The target was a bacterial Trigger factor C-terminal domain-containing protein.

Target sequence: MVEEIYKEFKRKKAEILKQPEVKELSPEKEKEILKEALSQHIERIQPITRAQQQTITQAAQQIKDQPKERQIQLLINLAFEKSVIEAIEVARGLDNPYLVDELHDTLIDELYNKLVEEGKLEKL

Starting nanobody, numbered sequentially along the chain: QVQLAESGGGLVQPGGSLRLSCSASGGFDSFNLMGWYRQAPGKQRELVASINRISGSLTNYADSVKGRFTISRDNVEKRVYLEMNNLKPEDTAVYYCNAFAGLTEYWGQGTQVTVSS

Modelled complex:
């Protein structure tokens, strides 16, 4: 998951740096590119496998009765341990339209912070 | 077979400070979400604080402890800490370490914190 999104980020960054007027990217711009890479990763929907559906069902049972902030933490854990698509599908099934958007925003922040920690991006 | 172990509990006067520590017998690096719950006599267990491993900035605190308690995670020492400052009698409880590895939830045995004059 993180590797796939980072590959897409690098591809998008390299494409922008080929433009003759672009000499360097700010940390803010790099985070925007990461956001686009995450969104593209999510939009490349493949059919949910039977194993993924079992994970979604189990995670939904565990998460459904938790406070929203705890739900976000559990969904972030699921995204990094299993997949972003499984976490998004659990969030959609919890019947809270704000939860999917908040999960998406939190995922961007967590991915950014992880890549900064790994020395692959600069801190804002 | 993973065991979480709490330490740092004890008796302290109101306004005092304690630092709780949580370690694991193995598998610390697989815990992406760790935290602390507490249970006072006759009360339900409540979340005190939790932290995601992905970054040390995704934290959650109970309203009753915001500004007084700080959760942190040290991936080199492989410990999760709860810094408790300005302790009040209502903070008296058994404090439990909690962790997730995937969908599996783990609990420690608990450590007693008593805040009394």
């Amino acid at each position: 998951m993180v590797e796939e999104i980072y590959k897409e980020f690098k591809r998008k960054k390299a494409e922008i740096l080929k433009q003759p007027e672009v000499k360097e990217l700010s940390p803010e711009k790099e985070k925007e590119i990461l956001k686009e890479a995450l969104s593209q990763h999510i939009e490349r929907i493949q059919p949910i496998t039977r194993a993924q559906q079992q994970t979604i069902t189990q995670a939904a049972q565990q998460i459904k009765d938790q406070p929203k902030e705890r739900q976000i933490q559990l969904l972030i854990n699921l995204a990094f341990e299993k997949s972003v698509i499984e976490a998004i599908e659990v969030a959609r099934g919890l019947d809270n339209p704000y939860l999917v958007d908040e999960l998406h925003d939190t995922l961007i922040d967590e991915l950014y912070n992880k890549l900064v920690e790994e020395g692959k991006l600069e801190k804002l | 077979q993973v065991q979480l172990a709490e330490s740092g509990g004890g008796l302290v006067q109101p306004g005092g400070s304690l630092r709780l520590s949580c370690s694991a017998s193995g598998g610390f690096d697989s815990f992406n979400l760790m935290g602390w719950y507490r249970q006072a006599p006759g009360k339900q267990r409540e979340l005190v604080a939790s932290i995601n491993r992905i970054s040390g900035s995704l934290t959650n605190y109970a309203d009753s402890v915001k500004g007084r308690f700080t959760i942190s995670r040290d991936n080199v020492e492989k410990r999760v800490y709860l810094e408790m400052n300005n302790l009040k009698p209502e903070d008296t409880a058994v404090y439990y370490c909690n962790a997730f590895a995937g969908l599996t939830e783990y609990w420690g045995q608990g450590t007693q914190v008593t805040v009394s004059s």

All structures and outcomes were computed predictions, with no experimental confirmation.

The first variant, L33W+N52L, replaced CDR1 Leu33, which lay against target Gln73, Leu74 and Asn77, and CDR2 Asn52, which hydrogen-bonded to the backbone and side chain of target Gln73. Its predicted binding outlook was strongly negative relative to the starting design, which remained the parent. No reliable complex emerged. Tryptophan may have crowded the target helix, and leucine could not reproduce the amide's hydrogen bonds.

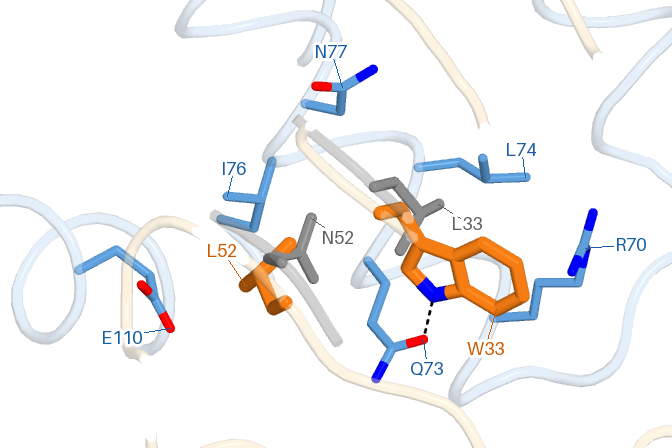
L33W+N52L near target Gln73, Leu74 and Asn77, with old side chains gray, new ones orange and target residues blue. Only one of the repeated predictions is pictured each time, with dashes for its possible hydrogen bonds; the description keeps to bonds found in a majority of the models.

N32E+E105D changed Asn32, which hydrogen-bonded to target Glu81, and CDR3 Glu105, which had no stable contact. Scoring suggested better binding, and this variant became the parent. Asp105 formed a salt bridge with target Arg70, while Glu32 rested on target Leu74 and hydrogen-bonded to Asn77. Binder Arg53 also paired with target Glu81. Together these gains probably outweighed the repulsion between that glutamate and the nearby Glu32.

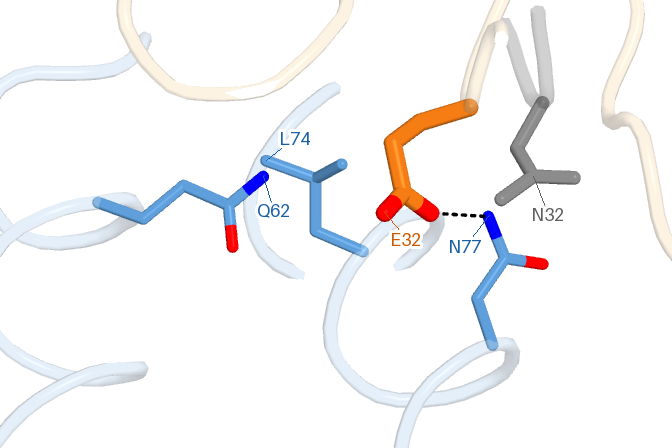
N32E with target Gln62, Leu74 and Asn77.

N52F+L103N altered Asn52, now bonded to target Asn77 and the Gln73 backbone, and CDR3 Leu103, which touched target Gln62. The pair was judged a heavy loss for predicted binding and was dropped. The nanobody could not be placed with confidence, plausibly because phenylalanine offered bulk where the target presented hydrogen-bonding groups, although L103N may have contributed.

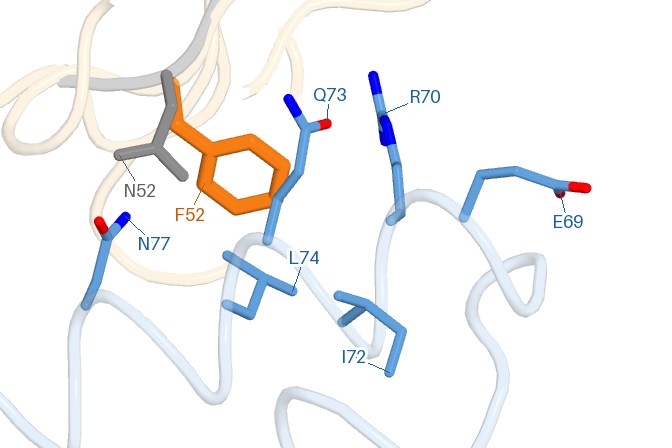
N52F with target Arg70, Gln73 and Asn77.

G56S+N98D+F100W changed CDR2 Gly56, which had no steady partner, and two CDR3 residues: Asn98, hydrogen-bonded to target Arg70, and Phe100, packed against target Gln66, Arg70 and Leu74. The computed binding outlook was far poorer, so the parent stayed. Without a dependable complex, contacts could not explain the result.

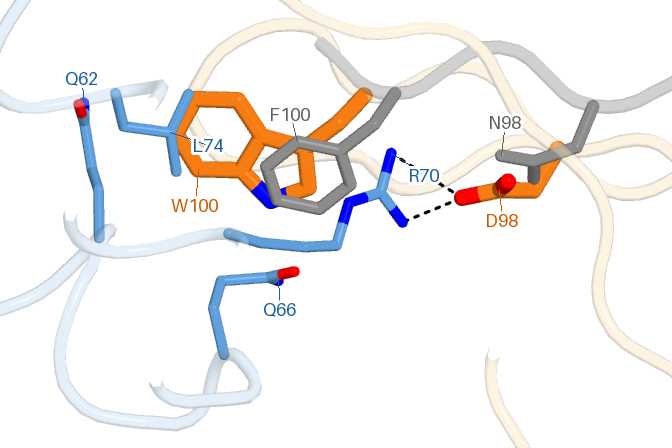
N98D+F100W with target Gln66, Arg70 and Leu74.

E32D+D105Q shortened Glu32, which contacted target Leu74 and Asn77, and neutralized Asp105, the salt-bridge partner of target Arg70. Scoring suggested essentially unchanged binding, and the parent was retained. Asp32 only grazed target Asn77, Gln105 hydrogen-bonded to target Gln66, and binder Arg53 lost its salt bridge. New contacts, including those of binder Met34 and Leu47 with target Arg70, may have compensated.

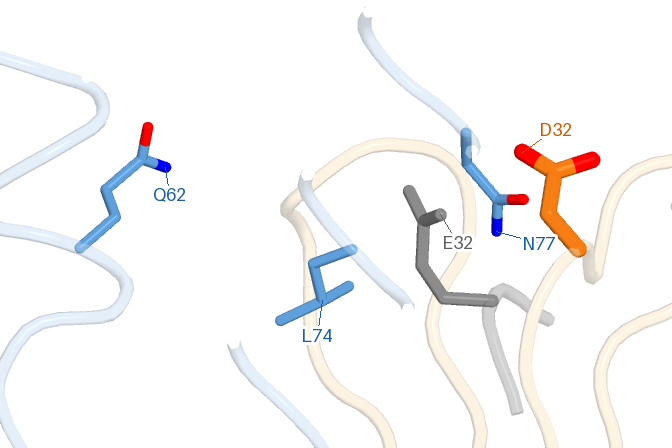
E32D with target Gln62, Leu74 and Asn77.

N52G+T59V removed the Asn52 side chain, which bonded to target Gln73 and Asn77, and replaced CDR2 Thr59, which only brushed Gln73. This variant rated as a major setback for predicted binding and was discarded. No convincing binding mode was found. Since glycine fared as poorly as leucine and phenylalanine, loss of the amide seemed a better explanation than crowding, though each came with another substitution.

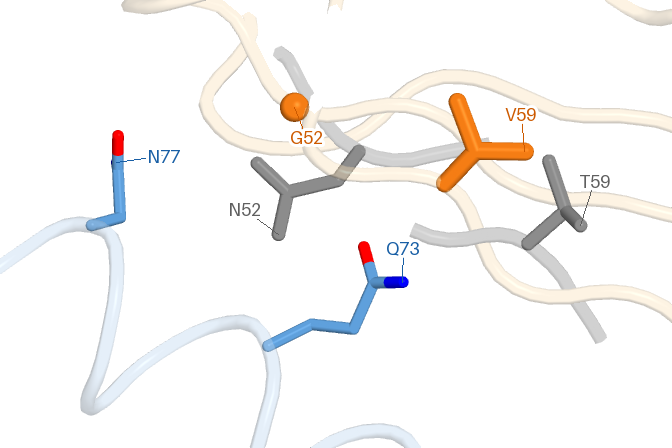
N52G+T59V with target Gln73 and Asn77.

E32Y+N98E+F100E replaced Glu32, beside target Leu74 and Asn77, along with Asn98 and Phe100, which both contacted target Arg70. The predicted outlook for binding was much worse, leaving the parent in place. The resulting arrangement was uncertain. Although acids might complement Arg70, glutamate at position 100 gave up the ring that covered target Leu74, a possible cost.

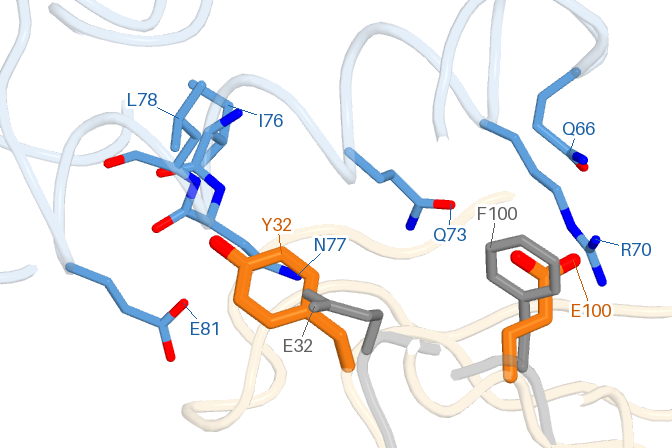
E32Y+F100E with target Gln66, Arg70, Asn77 and Glu81.

L33Y+F100L enlarged Leu33, which sat against target Arg70, Gln73 and Leu74, and shrank Phe100, which shared the Arg70 and Leu74 surface. Scoring pointed to far poorer binding, and neither substitution was kept. The complex was not reliably modelled, suggesting that aliphatic and aromatic side chains could not simply trade places on this patch.

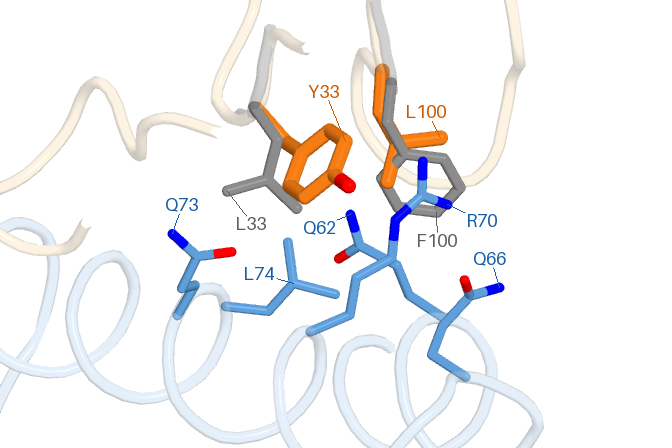
L33Y+F100L with target Gln66, Arg70, Gln73 and Leu74.

In CDR2, R53M+L58F replaced Arg53, salt-bridged to target Glu81, and Leu58, which lay on target Gln73 and Ile76. The pair counted as a loss for predicted binding and was not adopted. Phe58 additionally reached target Ile72, Thr106 and Glu110, but Met53 made no lasting contact, and binder Glu32 lost its Leu74 packing and side-chain bond to target Asn77. The broader packing apparently did not repay these losses.

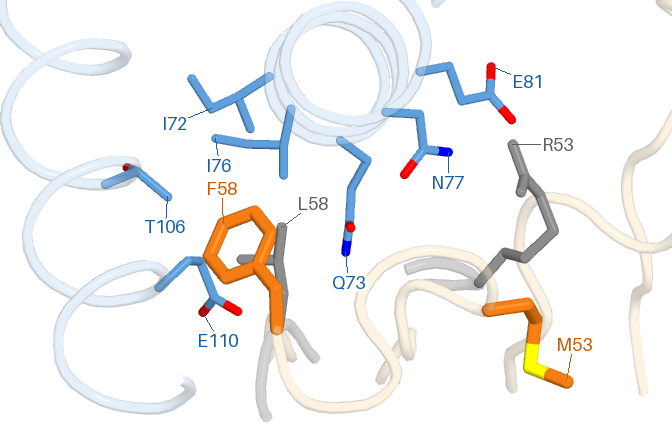
R53M+L58F with target Gln73, Ile76, Glu81 and Thr106.

R53I+S57I again changed the partner of target Glu81, together with CDR2 Ser57, which hydrogen-bonded to target Glu110 and Asn113. The modelled binding outlook was strongly negative, and the parent stood. Ile57 rested against Asn113, Ile53 found no steady partner, and binder Glu32 and Asn52 lost bonds to target Asn77 and Gln73, respectively. The two branched, nonpolar residues may have disturbed the neighboring polar network.

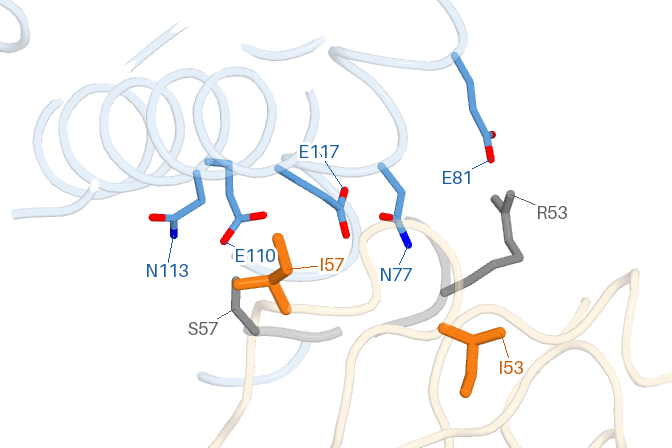
R53I+S57I with target Asn77, Glu81, Glu110 and Asn113.

E32V+F100E+G102S altered Glu32 and Phe100, both in contact with target Leu74, and CDR3 Gly102, whose backbone bonded to target Gln62. Scoring suggested much weaker binding, so the variant was set aside. It yielded no trustworthy complex. A charge near hydrophobic Leu74 at position 100 was again suspect, but could not be separated from the other changes.

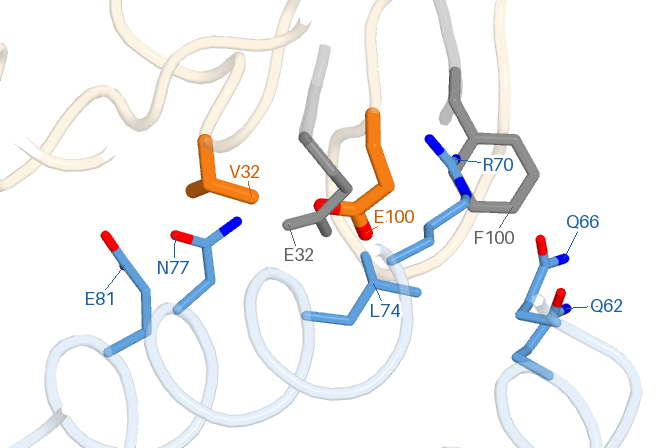
E32V+F100E with target Gln66, Arg70, Leu74 and Asn77.

L33W+T59K changed Leu33, seated on target Arg70, Gln73 and Leu74, and Thr59, at the fringe of Gln73. It was judged a large loss for predicted binding and was rejected. The nanobody's position was poorly defined, as in every variant with an aromatic residue at position 33, consistent with limited room there.

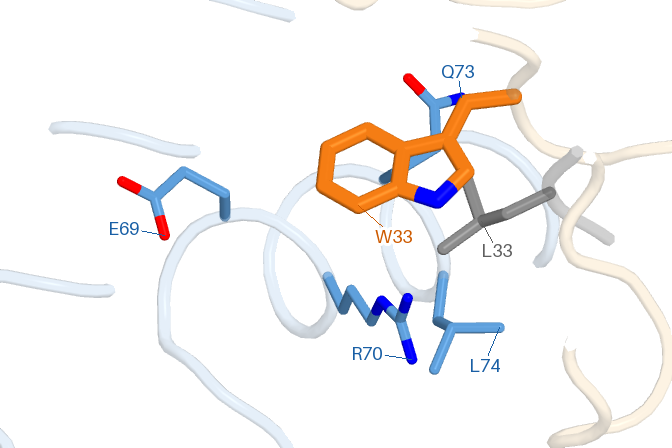
L33W with target Glu69, Arg70, Gln73 and Leu74.

L58D+N98E introduced acids at Leu58, which touched target Gln73 and Ile76, and Asn98, which bonded to target Arg70. The expected binding outlook was far worse, and the parent was unchanged. No credible complex was obtained. Aspartate probably suited the nonpolar Ile76 surface poorly, and glutamate may have been too long for position 98.

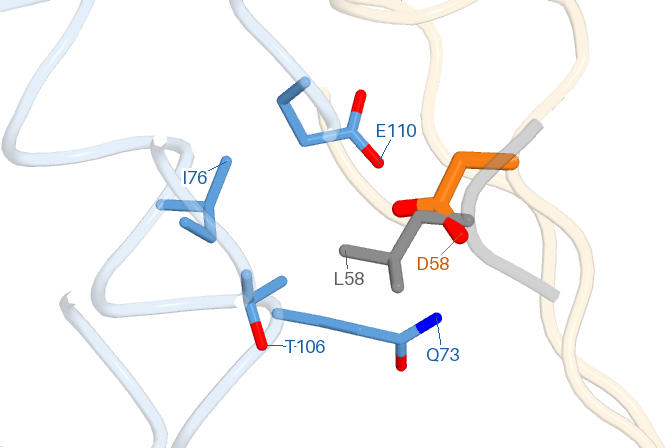
L58D with target Gln73, Ile76, Thr106 and Glu110.

S57G+F100W removed the Ser57 side chain, bonded to target Glu110 and Asn113, and enlarged Phe100, which covered target Gln66, Arg70 and Leu74. Scoring indicated better binding, making this the new parent. Trp100 kept the same partners, while Gly57 had no stable contact. The backbones of binder Ser50 and Arg53 gained hydrogen bonds to target Gln73 and Asn77, respectively, although binder Glu32 and Ser55 lost side-chain bonds. The larger ring may have fitted the patch better, or glycine may have let CDR2 settle against the helix.

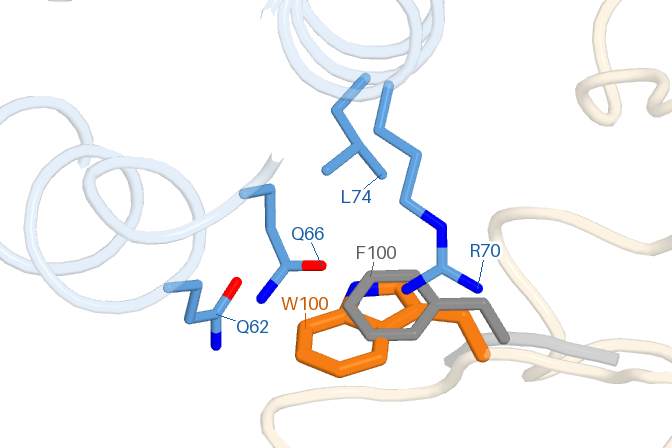
F100W with target Gln66, Arg70 and Leu74.

D29S+N98D+L103G changed CDR1 Asp29, which had no steady contact, Asn98, hydrogen-bonded to target Arg70, and Leu103, which leaned on target Gln62. The combination rated as a gain for predicted binding and was carried forward. Asp98 formed a salt bridge with Arg70, whereas Ser29 remained unengaged and Gly103 scarcely reached Gln62. The charge pairing was the likeliest cause, though it was not isolated. With N98D and F100W now both accommodated, G56S became the main suspect in the earlier G56S+N98D+F100W variant, although the backgrounds differed.

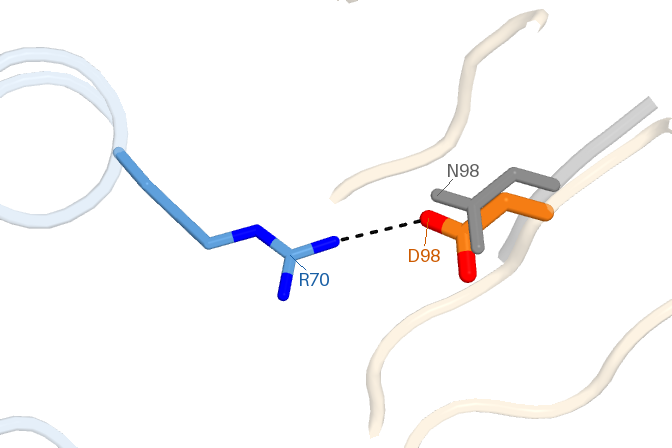
N98D with target Arg70.

This last variant was the best overall. It carried D29S+N32E+S57G+N98D+F100W+L103G+E105D and had a confidently modelled interface, with predicted binding far better than that of the starting design.

Final sequence: QVQLAESGGGLVQPGGSLRLSCSASGGFSSFELMGWYRQAPGKQRELVASINRISGGLTNYADSVKGRFTISRDNVEKRVYLEMNNLKPEDTAVYYCDAWAGGTDYWGQGTQVTVSS

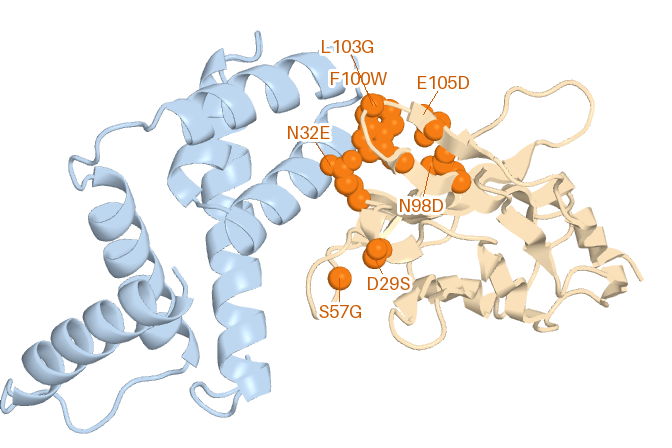
The final complex, with the target pale blue, the binder pale orange and side chains that differ from the start shown as orange spheres.

Overall, the predictions favored a binder that gripped the helical stretch from target Arg70 to Glu81, with complementary charges at either end: short acids at binder positions 98 and 105 for Arg70, and Arg53 for Glu81. Between them, they favored hydrogen bonds from binder Ser50, Asn52 and the Glu32 backbone to target Gln73 and Asn77. Preferred packing came from a compact Leu33 on target Arg70 and Gln73, an aromatic residue at binder position 100 over target Gln66 and Leu74, and nonpolar Ile54 and Leu58 around target Ile76. The binder side chains at positions 57 and 103 appeared dispensable. The predictions disfavored variants that replaced Asn52, made position 53 nonpolar, or placed an aromatic residue at 33, aspartate at 58, or glutamate at 98 or 100, although all of these preferences were inferred from combined substitutions.